Editing a nanobody against auxin-induced protein 15A

The target is auxin-induced protein 15A from Gossypium.

Target sequence: MSYDDEEGLPLDVPKGHFVVYVGENRSRYIVPISFLSRPEFQSLLHQAEEEFGFDHERGLTIPCEEVVFQSLTSMLR

Starting nanobody, numbered sequentially along the chain: QVQLVESGGGLVQAGDSLRLSCAASGRTSSINYVAWFRQAPGKEREFVAAISSSDGSTYYADSVRGRFTISKDNAKNTVNLRMNSLKSEDTAIYYCAALNIDHPVLLRIRQLYDYWGQGTQVTVSS

Backbone model:
């Protein structure tokens, strides 16, 4: 019996998707690669670059509030 | 299509050096980064190093910074990984991969890499 771990257990991420971590709690989200072409998502990548630079050792961390991320990505779907 | 072929793996002692090469062929003009990943038994494939095709900028995982050097040889169309001061923790299959997206914050995300080599085994004994 295993439990999901918020630190990003090794999961079989669906093809065409990748993982991001959002906010101070670094909540884990699986998002489609197609989001990379969306200007709204590119703005989040720019924010991550400004806050953390290019060295995202523990995965891509997006510094926006989790509720903001959820609202934005729901619009992109 | 892009094809990537790794070479240079082997069995070495802790403290030794080893040089891996990645030969790229096919439609290589669209590649923005070439990276090395590695996968130890029971672990996920993890980022090691990357080099930009456009300006030669290099990026390293913290665990290898200062010990490994990534470089490219444009004449041979190869990317090399010189690994110095090898430790048993470096034991893994090493994969060459290519990324067609020009956003360096994305370099560590293995799901974004379109092309992968078959891998070359590096074993470091103590």
């Amino acid at each position: 019996m295993s439990y999901d771990d918020e630190e990003g257990l090794p999961l079989d991420v669906p093809k065409g998707h990748f993982v991001v971590y959002v906010g101070e709690n670094r909540s884990r989200y699986i998002v489609p690669i197609s989001f990379l072409s969306r200007p709204e998502f590119q703005s989040l990548l720019h924010q991550a670059e400004e806050e953390f630079g290019f060295d995202h050792e523990r995965g891509l961390t997006i510094p926006c509030e989790e509720v903001v991320f959820q609202s934005l990505t729901s619009m992109l779907r | 299509q892009v094809q990537l072929v790794e070479s240079g793996g082997g069995l070495v002692q802790a403290g030794d050096s080893l040089r891996l090469s990645c030969a790229a062929s096919g439609r290589t003009s669209s590649i923005n980064y070439v990276a090395w990943f590695r996968q130890a038994p029971g672990k996920e494939r993890e980022f090691v190093a990357a080099i930009s095709s456009s300006d030669g900028s290099t990026y390293y995982a913290d665990s290898v910074r200062g010990r490994f050097t990534i470089s490219k040889d444009n004449a041979k169309n190869t990317v090399n990984l010189r690994m110095n001061s090898l430790k048993s923790e470096d034991t893994a299959i090493y994969y060459c991969a290519a990324l067609n997206i020009d956003h360096p914050v994305l370099l560590r995300i293995r799901q974004l890499y379109d092309y992968w080599g078959q891998g070359t085994q590096v074993t470091v004994s103590s």

All structures and effects on binding described here are computed by a model, not measured.

The first design carries P104R/V105P in the nanobody's CDR3 loop and is predicted to bind worse than the starting sequence, which remains the reference. R104 keeps proline's contact with target F54 and adds a salt bridge to target E49. Next door, V105 lies against target L45, E49, F54, H56 and L60, whereas P105 reaches only E49 and H56. The lost hydrophobic packing probably outweighs the new charge pair, although the effects of the two edits cannot be separated.

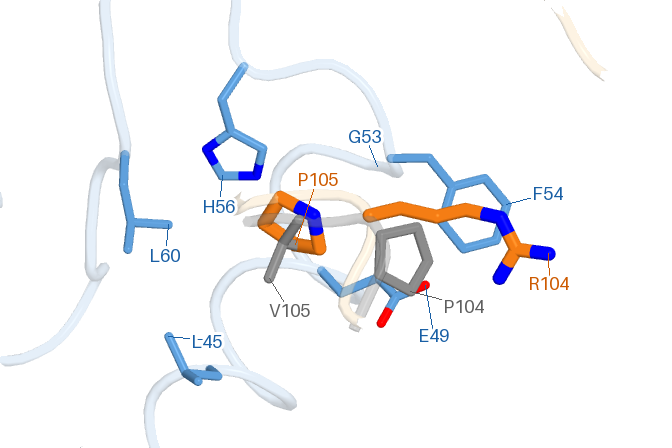
P104R/V105P, with old side chains in gray, new ones in orange, and target residues including L45, E49, F54, H56 and L60 in blue. In every panel, a dashed line is a polar contact in that particular model; the text follows the consensus of the predictions, so the two can differ.

With L112S, also in CDR3, computed binding goes down. Leucine rests on a hydrophobic patch formed by target F18, I33 and L36, while the small, polar serine only grazes L36. Binder I101 moves into contact with target L36, but this apparently does not make up for leaving the patch less covered.

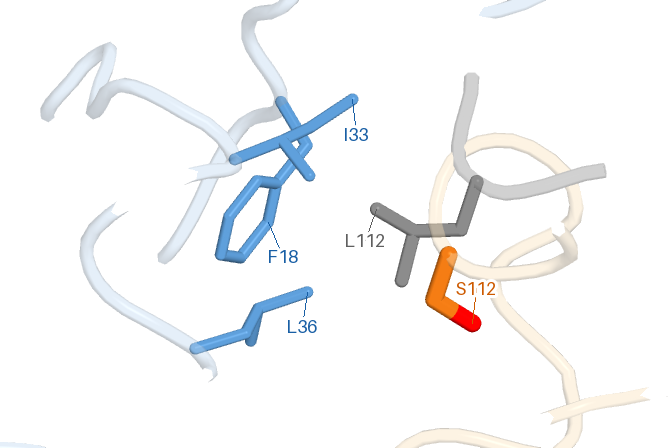
L112S beside target F18, I33 and L36.

The CDR3 edit R110P leaves predicted binding about the same. Neither arginine nor proline has a lasting contact with the target, which may explain why so different a side chain is tolerated. Binder V105 loses its contact with target F54 at no evident cost. The edit is not kept.

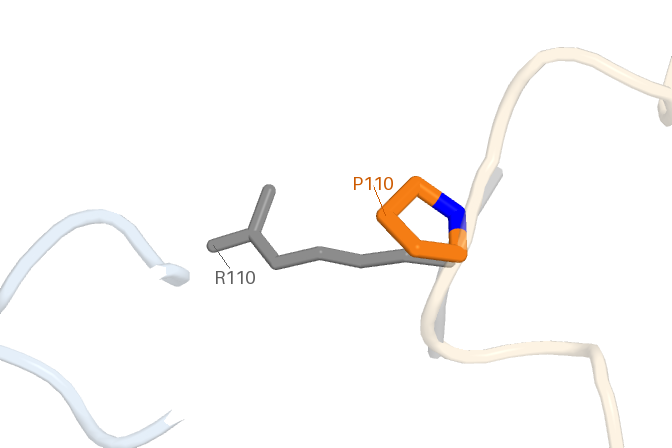
R110P, with no target residue near enough to be drawn.

L112M is predicted to weaken binding. Methionine meets the same target residues as leucine, F18, I33 and L36. Binder V105 again loses target F54, but that was harmless in the previous design, so the contacts do not readily explain the result. One possibility is that a flexible, unbranched chain fits this patch less snugly than a branched one.

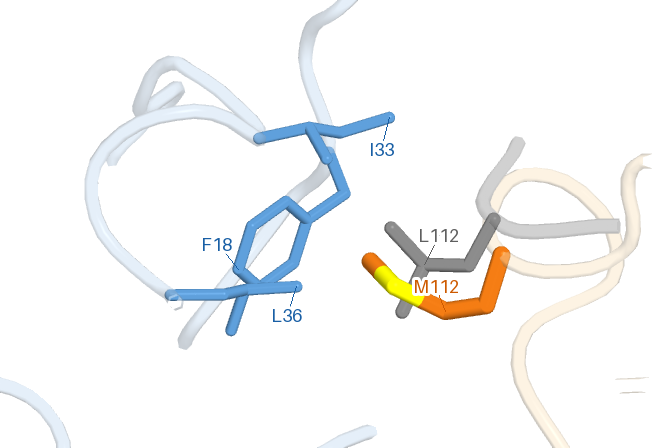
L112M against target F18, I33 and L36.

Computed binding falls sharply with L106F. In the reference, this CDR3 leucine sits against target L36 and L45, both in helices. With phenylalanine there is no reliable placement of the nanobody, so new contacts cannot be described. A reasonable inference is that the site has room for leucine but not for a rigid aromatic ring.

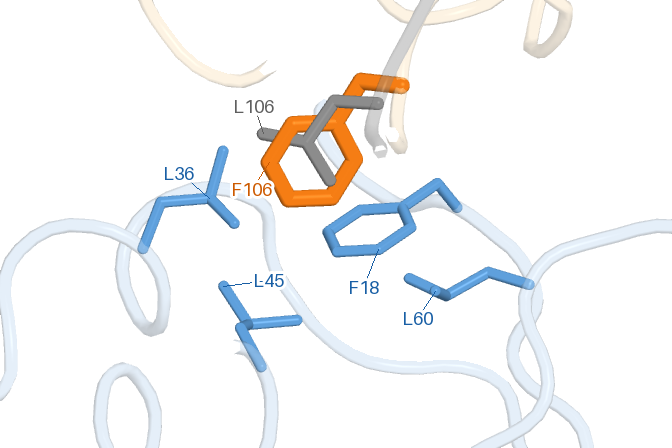
L106F with target F18, L36, L45 and L60.

The next design, I101F in CDR3, is predicted to bind better. Isoleucine only brushes target L36, whereas phenylalanine lies against both I33 and L36. The ring seems to reach hydrophobic surface that the shorter side chain leaves unused. This design becomes the reference.

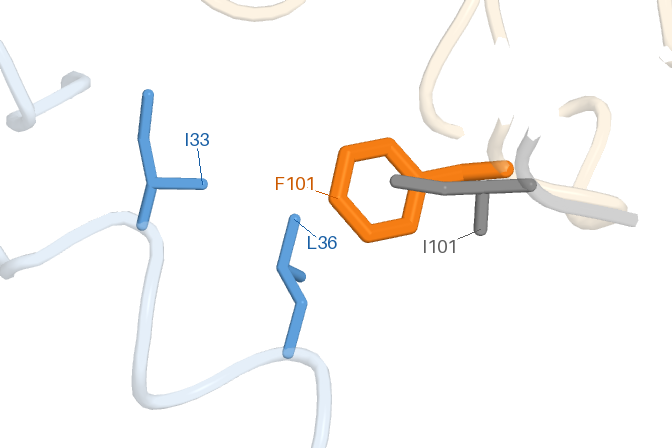
I101F next to target I33 and L36.

F101I/L112Y is predicted to weaken binding greatly. Restoring isoleucine gives up the packing just gained at position 101. Y112 keeps target I33 but leaves F18 and L36, instead touching target G16 and hydrogen bonding to the backbone of G16 and H17. The whole nanobody shifts, and although its H103, V105 and L106 find new partners, V105 loses target E49, L106 loses target L45, and R108 no longer lies against target E57. The new hydrogen bonds appear to be poor compensation for a displaced loop.

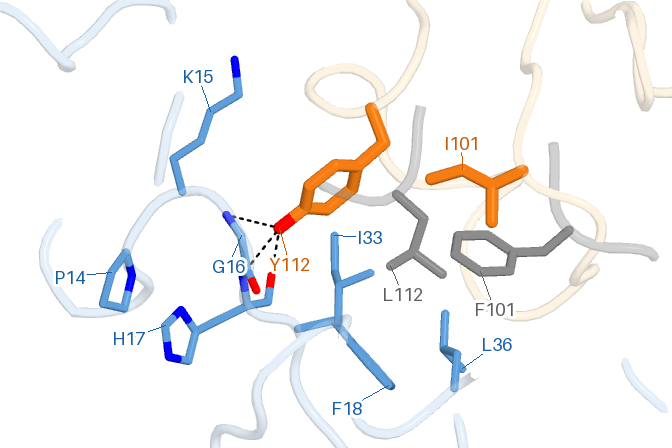
F101I/L112Y among target G16, H17, F18, I33 and L36.

A design with F101L/L106F is predicted to bind far worse than the reference. L101, like isoleucine, makes only glancing contact with target L36. F106 here retains target L36 and L45, but its neighbors rearrange. Binder V105 loses target E49 and L60, binder H103 moves from target L45 to E49 and F54, and binder Q111 meets target F18. This suggests that the ring at 106 is accommodated at the expense of the surrounding fit, though both edits may contribute.

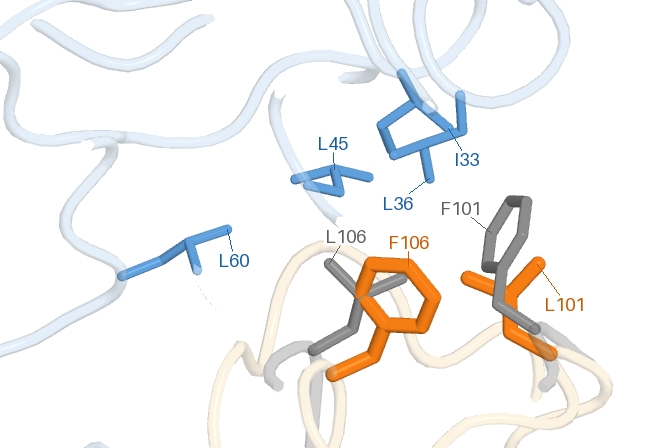
F101L/L106F with target I33, L36, L45 and L60.

Computed binding goes up with the CDR3 edit H103F. Histidine contacts target L45 alone, while phenylalanine spreads across Q42, L45 and H46 on the target helix. A larger, less polar ring plausibly suits this surface, since it can cover both the leucine and the nonpolar parts of its polar neighbors. The reference now carries I101F/H103F.

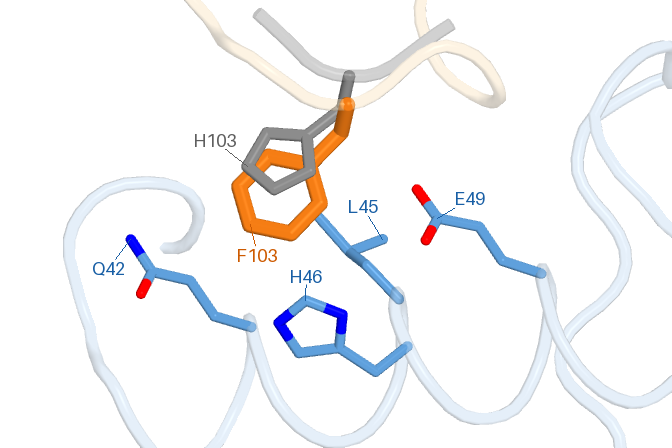
H103F alongside target Q42, L45, H46 and E49.

On this background, L106W is predicted to bind much worse. Leucine's contacts with target L36 and L45 give way to a complex too uncertain to interpret. Tryptophan is bulkier still than phenylalanine, so the result agrees with the idea of limited space at position 106.

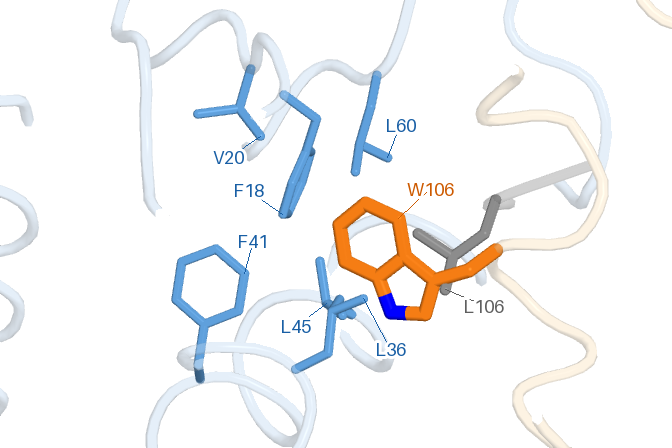
L106W amid target F18, V20, L36, F41, L45 and L60.

L112M, applied to the current reference, lowers computed binding. As before, methionine preserves the contacts with target F18, I33 and L36. This time a backbone hydrogen bond between binder framework residue D62 and target E57 disappears. The secondary loss differs between the two methionine designs while the outcome repeats, which points toward the fit of the side chain itself.

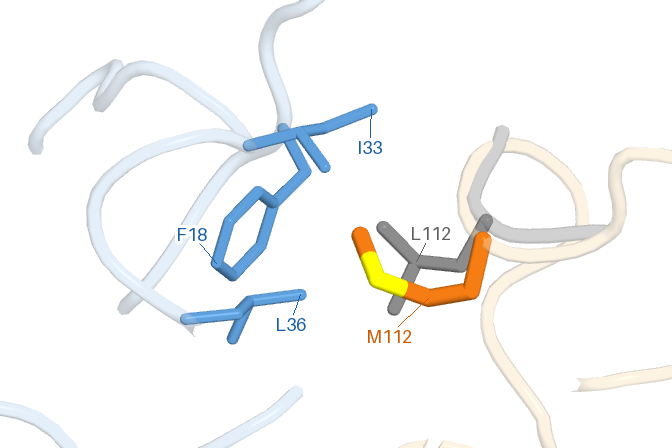
L112M and the nearby target residues F18, I33 and L36.

When L106F is made in the same reference, computed binding drops steeply. Once more, replacing the leucine that lies on target L36 and L45 leaves no trustworthy bound arrangement. The phenylalanines at 101 and 103 do not rescue it. Whether an aromatic ring helps evidently depends on its exact place in the loop.

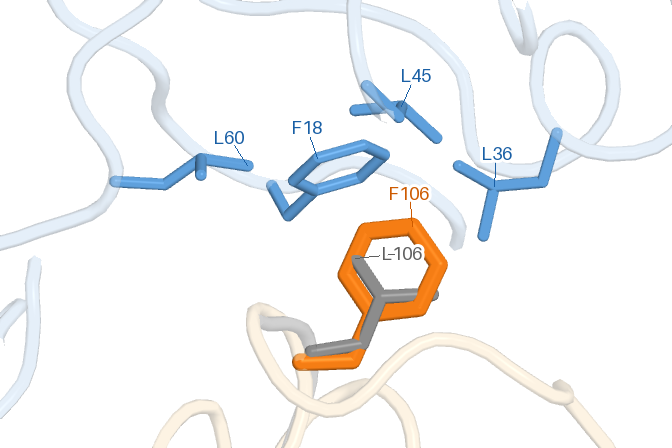
L106F near target F18, L36, L45 and L60.

Q111E, in CDR3, makes little difference to predicted binding. Glutamine and glutamate both just skim target H17 and I33, and the added negative charge forms no salt bridge. Position 111 appears to lie at the rim of the interface, and the reference keeps its glutamine.

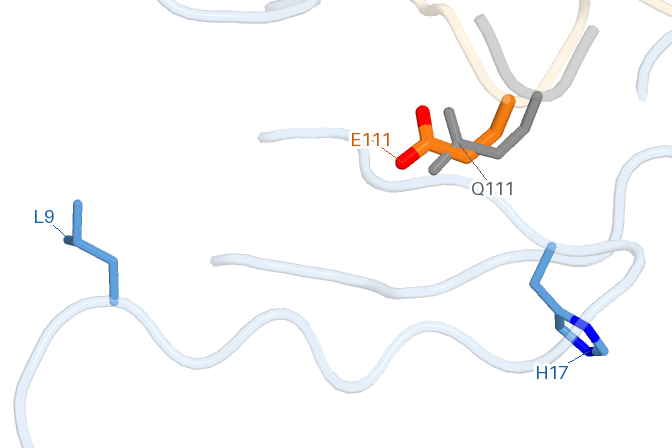
Q111E with target L9 and H17.

The reversion F101I is predicted to weaken binding. Packing against target I33 and L36 shrinks to a light touch on L36, mirroring the earlier gain and supporting the value of the ring, which stays. The loss is milder than with F101I/L112Y, suggesting that tyrosine did additional harm there, although the backgrounds differ.

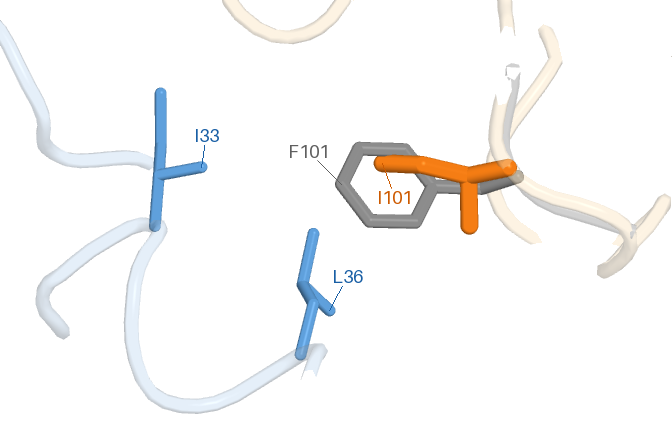
F101I beside target I33 and L36.

Y59M/L112V, which pairs a CDR2 edit with one in CDR3, is predicted to strengthen binding. Y59 leans on target F54, and M59 lies against the adjacent D55 instead. V112 holds target F18 and L36 but lets go of I33. Elsewhere, binder D62 is no longer close to the like charge of target D55, though it also loses its backbone hydrogen bond to target E57, and binder L106 loses target L45. Reduced repulsion may help, and valine preserves a branched hydrophobic group at 112, but neither edit can be credited alone. Both enter the reference.

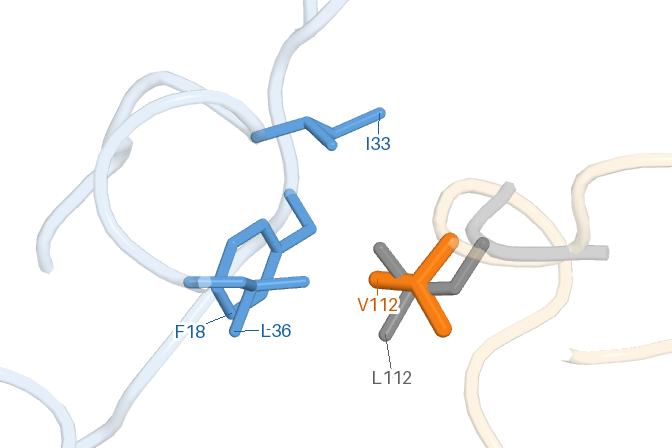
L112V against target F18, I33 and L36.

With R110Q/Q111E, computed binding is essentially unchanged. Position 110 still has no stable partner. Q111 lightly touches target V13, H17, F18 and I33, and E111 does the same except for V13. Removing a positive charge and adding a negative one thus seems to matter little in this part of the loop, and neither edit is carried forward.

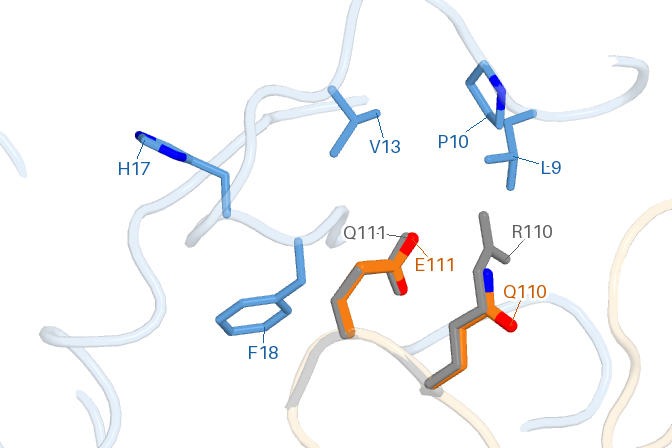
R110Q/Q111E with target L9, P10, V13, H17 and F18.

The design M59F/F103R is predicted to bind worse. F59 gives up methionine's contact with target D55 and scarcely reaches target F54. R103 keeps target L45 and forms a salt bridge with E49, but no longer covers Q42 and H46. Either edit could be responsible. As in the first design, a new salt bridge to target E49 appears insufficient to offset lost packing, and the reference stands.

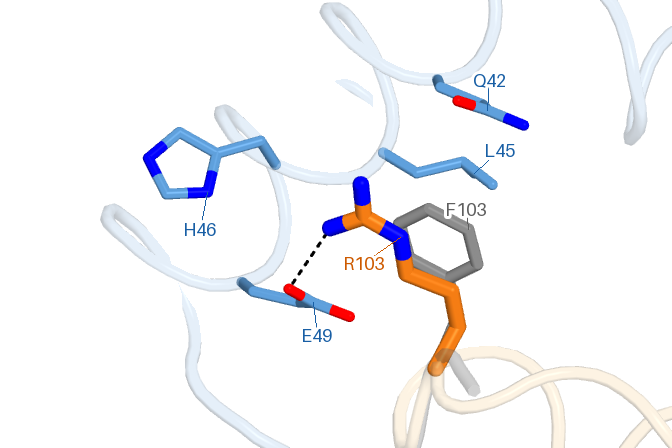
F103R alongside target Q42, L45, H46 and E49.

The best design overall carries Y59M/I101F/H103F/L112V. It is predicted to bind far better than the starting nanobody, and its interface is modelled with confidence.

Final sequence: QVQLVESGGGLVQAGDSLRLSCAASGRTSSINYVAWFRQAPGKEREFVAAISSSDGSTMYADSVRGRFTISKDNAKNTVNLRMNSLKSEDTAIYYCAALNFDFPVLLRIRQVYDYWGQGTQVTVSS

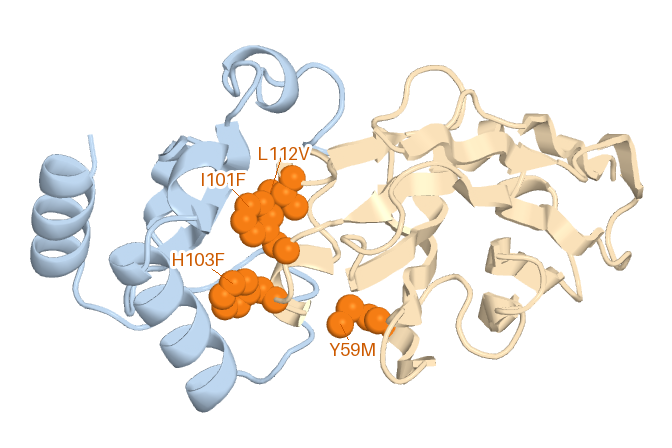
The whole final complex, with the target in pale blue, the binder in pale orange and the side chains that differ from the start as orange spheres.

Against this target, the predictions favor a hydrophobic CDR3 in which each side chain is sized to its site. Phenylalanine is preferred at 101, where it finally lies on target L36 and S37, and at 103, where it covers target Q42, L45 and H46. Each of these gains is supported by a single edit. In the middle of the interface, binder P104 meets target F54, V105 nestles among target L45, E49, F54, H56 and L60, L106 rests on target L36, and I109 touches target F18 and L60. Position 112 appears to need a branched aliphatic residue over target F18 and L36, either leucine or, in combination with M59, valine. Around this core, binder R108 forms salt bridges with target D55 and E57, and binder R65 with E57, so these positive charges look worth keeping, although no edit tests them.

The predictions argue most strongly against aromatic residues at 106. They also disfavor serine, methionine and probably tyrosine at 112, an aliphatic residue in place of the ring at 101, and combinations that gain a salt bridge to target E49 while giving up packing at 103 or 105. Positions 110 and 111 tolerate the edits tried but offer no predicted gain.